Scientist: The target is a glucosaminidase domain-containing protein from Bacillota.

Target sequence: MSSSGTGQSLRGSSANAQKLNTQLGGVLKNYGGTIEKLAQKYNIDPALGAAIIMHETGNGTSNAAKSKNNVGGMMGKNGLITYPSIEAGIDAMFSNLKRNYFDSGLTSIEAIQKKYAPIGAKNDPTGLNKNWVPAVTKYYNALRR

Starting minibinder sequence: QYLPDDEFVKYLKDLEKKDPKLYKRVEKLLKEKGIDMDQSPAKEFKSAFFDSLEEAKKELAAQ

A model of the two together, with the target as the first chain:
Amino acid sequence: MSSSGTGQSLRGSSANAQKLNTQLGGVLKNYGGTIEKLAQKYNIDPALGAAIIMHETGNGTSNAAKSKNNVGGMMGKNGLITYPSIEAGIDAMFSNLKRNYFDSGLTSIEAIQKKYAPIGAKNDPTGLNKNWVPAVTKYYNALRR
Amino acid sequence: QYLPDDEFVKYLKDLEKKDPKLYKRVEKLLKEKGIDMDQSPAKEFKSAFFDSLEEAKKELAAQ
């Protein structure tokens, strides 16, 4: 096996709303319940979802999160999407994780990175993709305590 | 190279206008890769777009 990414599958729950709320900041403050609800909707570990959101938004401080309710860096043909609420932005991020990753069995941080941000990718000539797993894992471990 | 979001969008629109045959092939490849061009993470969209662009150019060059 070119081994494939045998990191732990993240379909279960390793955190709850109250634990998430101890770490969430910026526009994400007090959204632990929303993240838990939407993670349950898609059968994804809420700590994973929160970790990705925190990494993508600088823990709720990014311009896209503040001005567009966009917590997953979600883009259409005309640019970053404006969502009607933070909840809608979170739902869009989880929906993409389910459709493009979890439904295909890519349910661990390492497996997700291999498809999402492969190391050595042509569109990543400076090698920034290599930082995604360490960063998301650091957030995930802080959230699941 | 990795483009900022606004430069990527401009590139995409310019390609559709200037080379619609190539753009259509890229659009089809993106759909086959599971990319929703109306709502996807920018990192996924950009990565798959440039992979698909390279694939489409090779296909057209082999005509």

Colleague: All structures and binding effects here come from computation, not measurement.

Scientist: What does the binder mutation Lys43→Thr do?

Colleague: It is predicted to be deleterious, so lysine stays. Both residues lie against target Tyr116 from helix 3, leaving the difference unexplained.

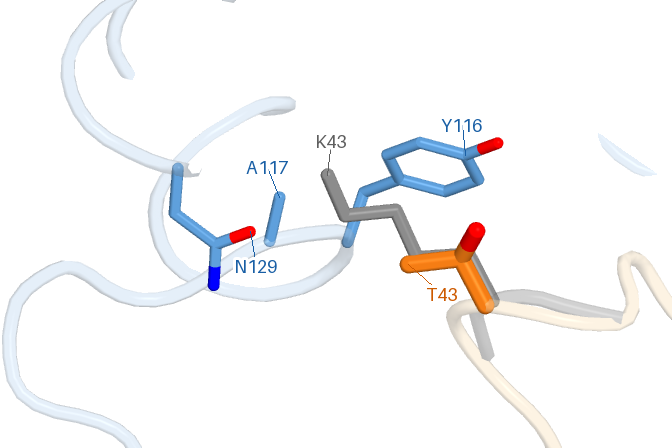
Lys43→Thr beside target Tyr116, Ala117 and Asn129, with the old side chain gray, the new one orange and target residues blue. Each close-up shows one of several predicted models, with close polar atoms joined by dashes; a bond that most other predictions lack is treated as absent in the text.

Scientist: And Gly34→Ser, in the loop after helix 2?

Colleague: That is predicted to be neutral, and glycine is kept. Either residue only grazes target Asn100.

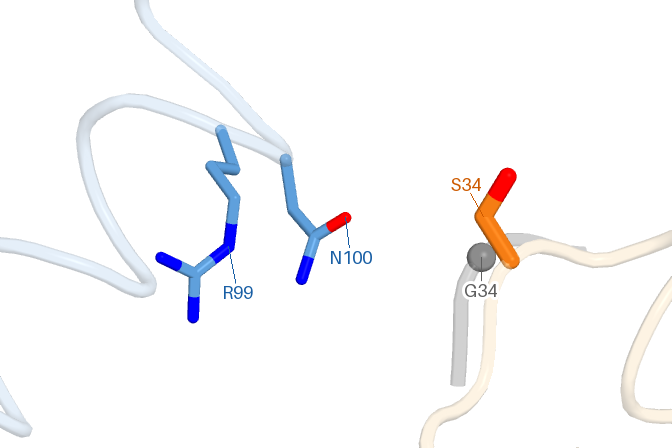
Gly34→Ser near target Arg99 and Asn100.

Scientist: What about Ala42→Val, in helix 3?

Colleague: The variant is predicted to bind much more weakly and is dropped. Valine keeps alanine's backbone hydrogen bond to target Gly73 and its contact with target Met75. Despite gains elsewhere, binder Asp5, Leu12 and Gln39 lose packing against target Met75, Lys77 and Tyr83, respectively. The branched side chain may shift how the binder sits.

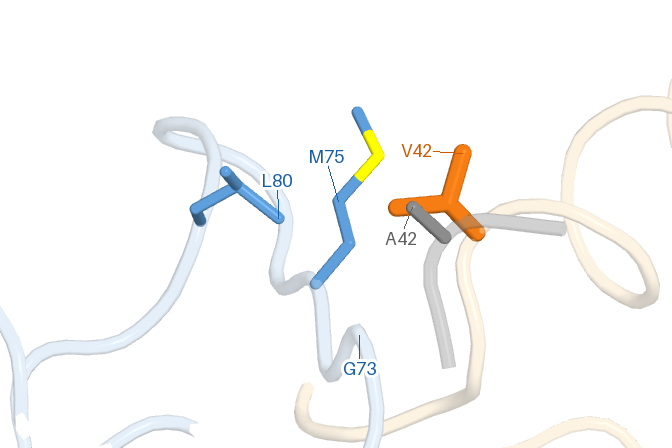
Ala42→Val with target Gly73, Met75 and Leu80.

Scientist: How does Phe8→Ile + Asp38→Ser + Glu44→Met + Glu54→Gln fare?

Colleague: It is far less likely to bind, by the model, and is discarded. Originally, Phe8 touches target Met75, Asp38 makes little contact, Glu44 hydrogen-bonds to target Tyr101, and Glu54 forms a salt bridge with target Lys122. The variant cannot be placed reliably, and no single mutation can be blamed.

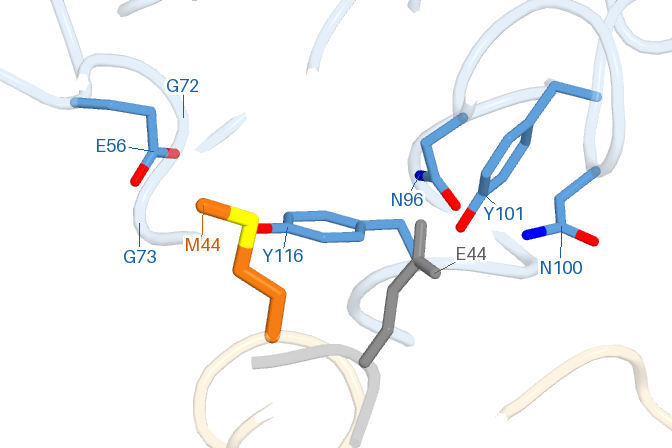
Glu44→Met laid onto the earlier pose, near target Tyr101 and Tyr116.

Scientist: What happens with Glu44→Ser alone?

Colleague: It is predicted to bind more tightly and becomes the working design. Glutamate in this helix 3 position lies against target Tyr101 and Tyr116. Serine gives up Tyr101 but stays against Tyr116, and hydrogen bonds form to the target backbone at Lys115 and Tyr116. The smaller residue probably lets the helix settle closer. Binder Glu27, Lys46 and Ser47 also gain contacts.

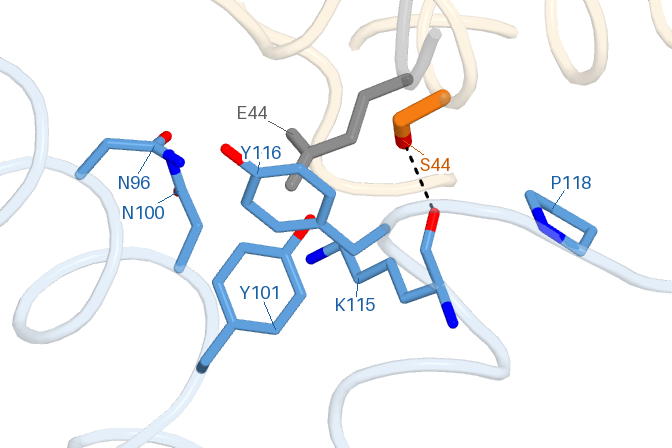
Glu44→Ser among target Tyr101, Lys115, Tyr116 and Pro118.

Scientist: And Lys13→Ile + Ser47→Asp on that background?

Colleague: The pair is predicted to be strongly deleterious and is not kept. In helix 1, isoleucine cannot make lysine's hydrogen bond to target Asn78. In helix 3, aspartate touches target Ala121, whereas serine meets target Pro118. Either change could be responsible.

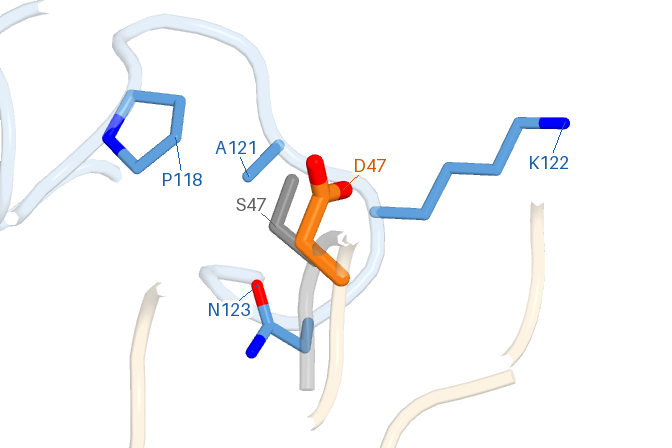
Ser47→Asp near target Pro118, Ala121 and Lys122.

Scientist: What does Ala42→His give?

Colleague: Predicted binding is about the same, so alanine stays. Histidine preserves the backbone bond to target Gly73 and the contact with target Met75, and adds packing on Gly73, while binder Lys43 loses a salt bridge to target Glu56. Size alone therefore cannot explain the valine result.

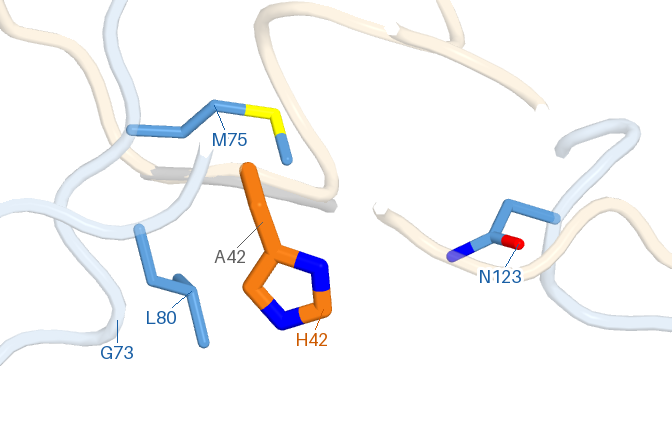
Ala42→His with target Gly73, Met75, Leu80 and Asn123.

Scientist: How about Ser44→Arg?

Colleague: By the model, it is much less likely to bind, and serine remains. No dependable bound arrangement emerges. A long, charged side chain plausibly prevents the close approach to target Lys115 and Tyr116 that serine allows.

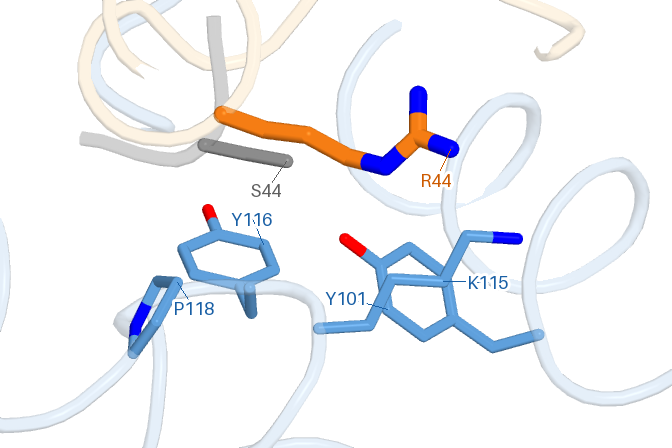
Ser44→Arg near target Tyr101, Lys115 and Tyr116.

Scientist: And Ala42→Met?

Colleague: This variant is predicted to bind far more weakly and is set aside. Methionine keeps alanine's contacts and reaches target Leu80, but binder Asp5 loses its hold on target Met75 and Leu80. It may compete with helix 1 for that surface, which the flat histidine ring apparently avoids.

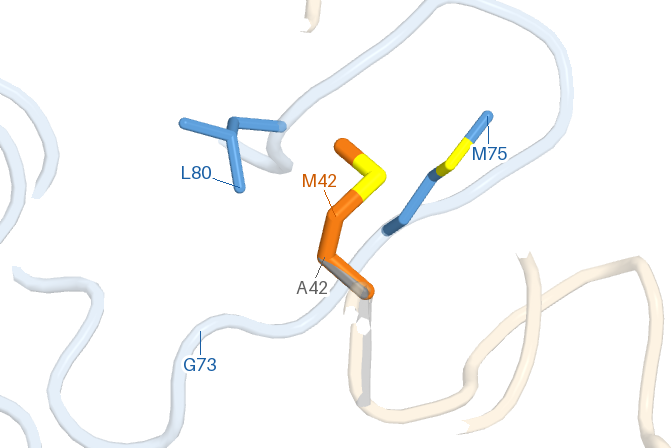
Ala42→Met beside target Gly73, Met75 and Leu80.

Scientist: What comes of Gln1→Glu + Tyr2→Trp + Glu27→Tyr + Pro41→Arg?

Colleague: Together they are predicted to be highly deleterious, so none is kept. In the working design, Gln1 hardly engages, Tyr2 rests on target Asn123 and Pro125, Glu27 pairs with target Lys77, and Pro41 nestles against target Met74, Asn96 and Tyr116. The variant's placement is too uncertain to show which contacts survive.

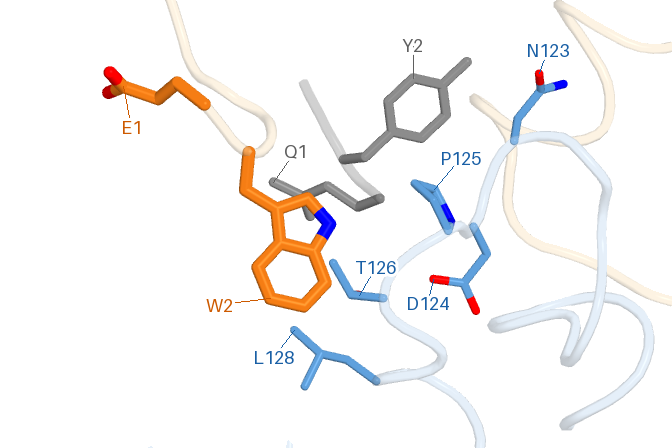
Tyr2→Trp + Gln1→Glu laid onto the earlier pose, near target Asn123, Pro125 and Leu128.

Scientist: What about Lys33→Tyr + Met37→Lys?

Colleague: That design is less likely to bind, by the model, and is dropped. Position 33, in helix 2, only brushes target Lys115 either way. Loop residue 37 keeps its backbone bond to target Lys77, but methionine's packing gives way to a nearby positive charge, and binder Glu27 loses its salt bridge there. Repulsion is a plausible cause, though it is not isolated.

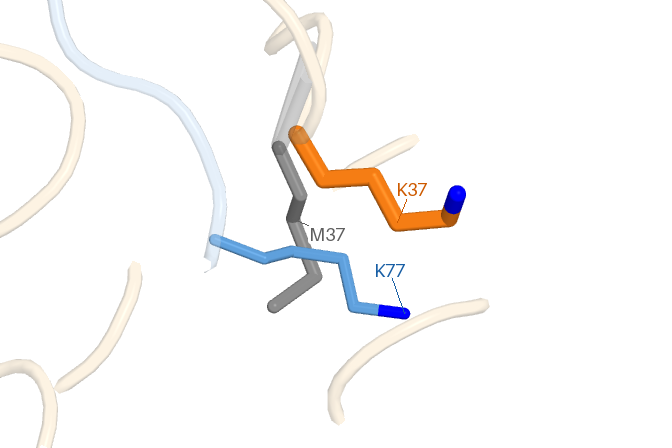
Met37→Lys beside target Lys77.

Scientist: And Glu27→Gln + Phe50→Gln?

Colleague: The prediction is neutral, leaving the working design unchanged. Position 27, in helix 2, loses its salt bridge to target Lys77, but binder Asp38 forms one, perhaps compensating. Neither residue at position 50 makes a lasting target contact.

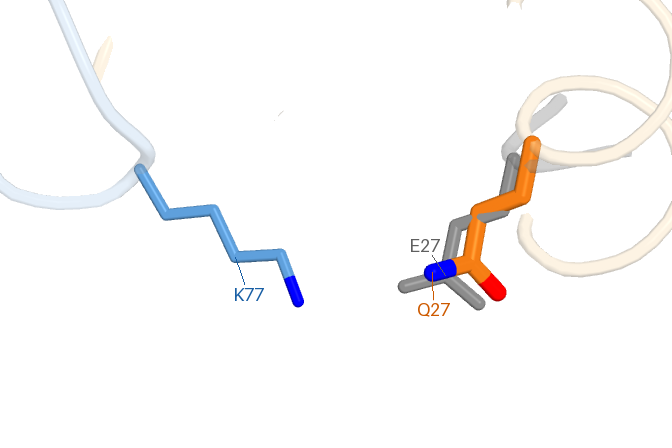
Glu27→Gln near target Lys77.

Scientist: How does the trial of Met37→Tyr + Ser40→Phe turn out?

Colleague: Much weaker binding is predicted, so both loop residues stay as they are. Tyrosine still touches target Lys77 but loses the backbone bond. Phenylalanine keeps serine's backbone bond to target Met75 and reaches target Asn100 and Lys115, while binder Ser44 loses its backbone bond to target Tyr116. The extra bulk may pry the backbones apart.

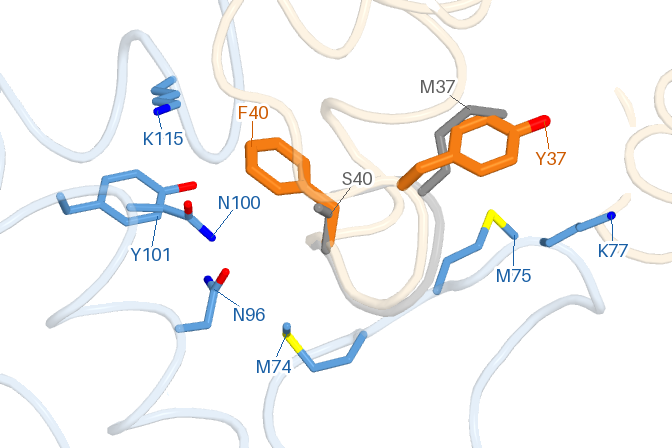
Ser40→Phe + Met37→Tyr among target Met75, Lys77, Asn100 and Lys115.

Scientist: What about Asp5→His + Gln39→Glu?

Colleague: The pair is predicted to be beneficial, and both join the working design. Histidine in helix 1 covers target Met75 and Leu80, as aspartate does. In the loop, glutamate retains glutamine's contact with target Ile81 and hydrogen bond to target Tyr83, adding a backbone hydrogen bond to target Asn96 and a salt bridge with target Arg99. That charge pairing is a reasonable explanation, but neither mutation is tried alone.

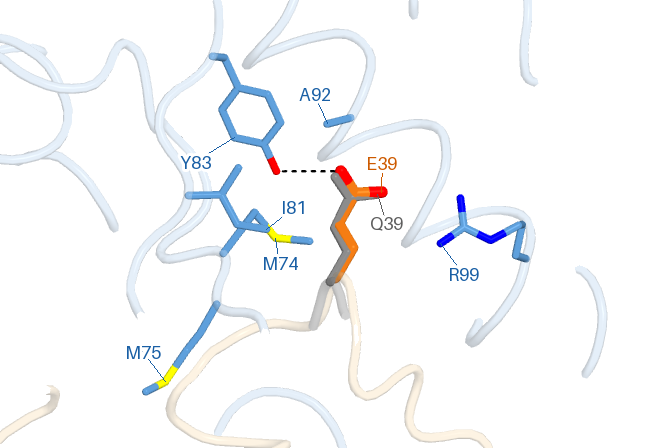
Gln39→Glu with target Ile81, Tyr83 and Arg99.

Scientist: And Phe8→Tyr, in helix 1?

Colleague: It is predicted to bind much more weakly, so this variant is not adopted. Both rings lie on target Met75, but binder His5, Val9 and Lys33 lose contacts with target Met75, Lys77 and Lys115, respectively. Accommodating the hydroxyl may displace the helix.

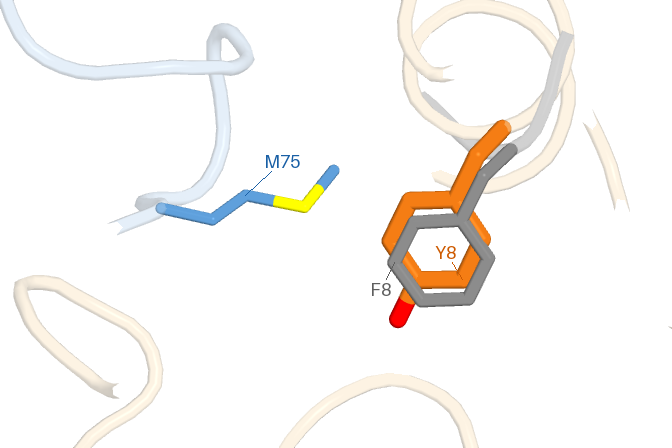
Phe8→Tyr beside target Met75.

Scientist: What does Phe8→Tyr + Ala42→His + Phe45→Leu + Phe50→Tyr do?

Colleague: This combination is more likely to bind, by the model, and becomes the working design. Tyr8 stays on target Met75, His42 adds packing on target Gly73, and residue 45 moves from target Gly76 to Met75. Tyr50 only skims target Lys122 and Asn123. The binder's N-terminus gains contacts with target Asp124, Thr126 and Leu128, although binder Met37 loses its backbone bond to target Lys77.

Separately, Tyr8 is predicted to be strongly deleterious and His42 neutral, so context matters. Perhaps the smaller Leu45 makes room for tyrosine, but no trial isolates that.

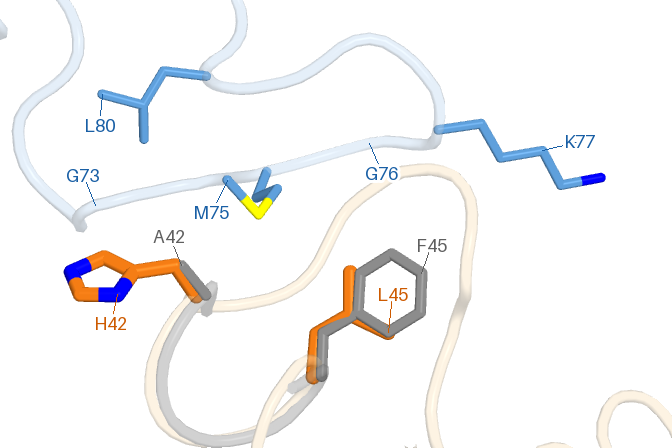
Ala42→His + Phe45→Leu around target Gly73, Met75 and Gly76.

Scientist: How about Asp36→His + Ser47→Tyr?

Colleague: A strongly deleterious effect is predicted, and neither is retained. The mutations remove the loop aspartate that pairs with target Arg99 and put a large ring where serine meets target Pro118. Lost attraction and crowding are both possible, but there is no trustworthy pose to check.

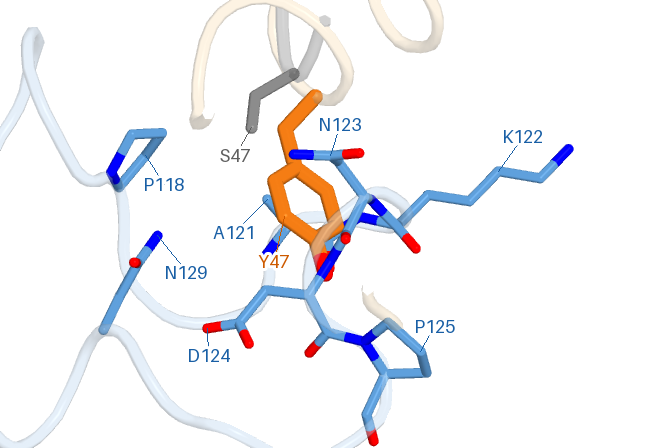
Ser47→Tyr laid onto the earlier pose, near target Pro118, Ala121 and Asn123.

Scientist: And Tyr8→Glu + Asp36→Glu + Glu39→Trp + Ser40→Gly?

Colleague: It is far less likely to bind, by the model, and is rejected. A charge replaces the ring on target Met75, both acidic partners of target Arg99 change, and flexible glycine replaces the serine whose backbone bonds to target Met75. With no convincing complex, their individual effects remain unknown.

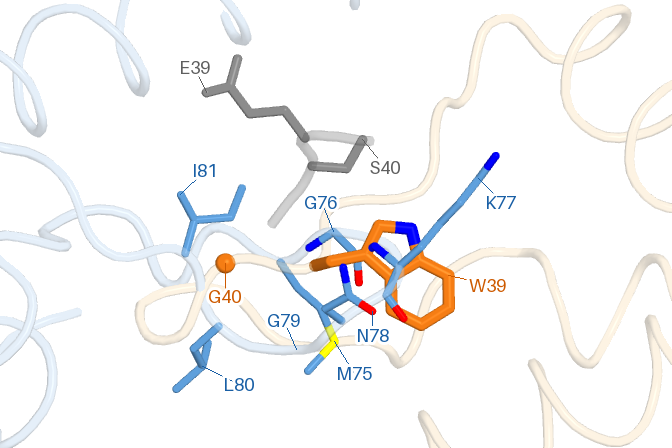
Glu39→Trp + Ser40→Gly laid onto the earlier pose, near target Met75, Lys77 and Ile81.

Scientist: Which design comes out best overall?

Colleague: The one carrying Asp5→His + Phe8→Tyr + Gln39→Glu + Ala42→His + Glu44→Ser + Phe45→Leu + Phe50→Tyr. It is predicted to bind much more tightly than the starting design, with a confidently modelled interface.

Final sequence: QYLPHDEYVKYLKDLEKKDPKLYKRVEKLLKEKGIDMDESPHKSLKSAFYDSLEEAKKELAAQ

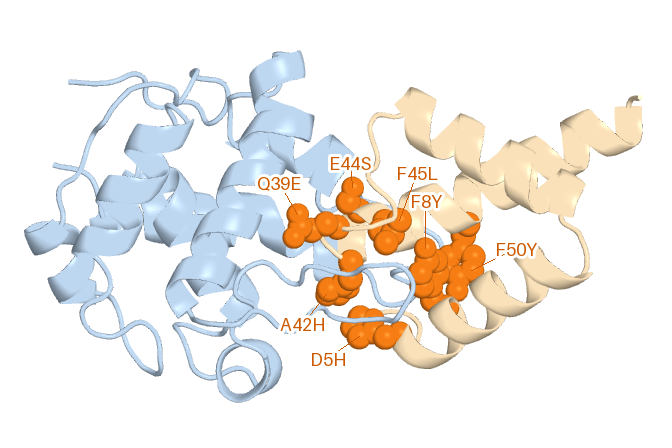
The final complex, with the target pale blue, the binder pale orange and side chains that differ from the start as orange spheres.

Scientist: So what does this target want from a binder?

Colleague: The predictions favor surrounding target Met75 with rings and nonpolar side chains that fit together, here binder His5, Tyr8, His42 and Leu45. Backbone hydrogen bonds from binder positions 40, 42 and 44 hold the chain close, and small serine is the best residue tried at 44. Acidic binder residues at 36, 38 and 39 complement target Arg99 and Lys77. At the edges, binder Lys13 bonds to target Asn78, and the N-terminus, including aromatic Tyr2, lies along target Asn123 to Asn129.

They disfavor valine or methionine at binder position 42, arginine at 44, and tyrosine at 8 without its accompanying mutations. Less certainly, since the evidence comes from combinations, they argue against a positive charge at 37, bulky rings at 37 and 40, and replacing the small Ser47 beside target Pro118.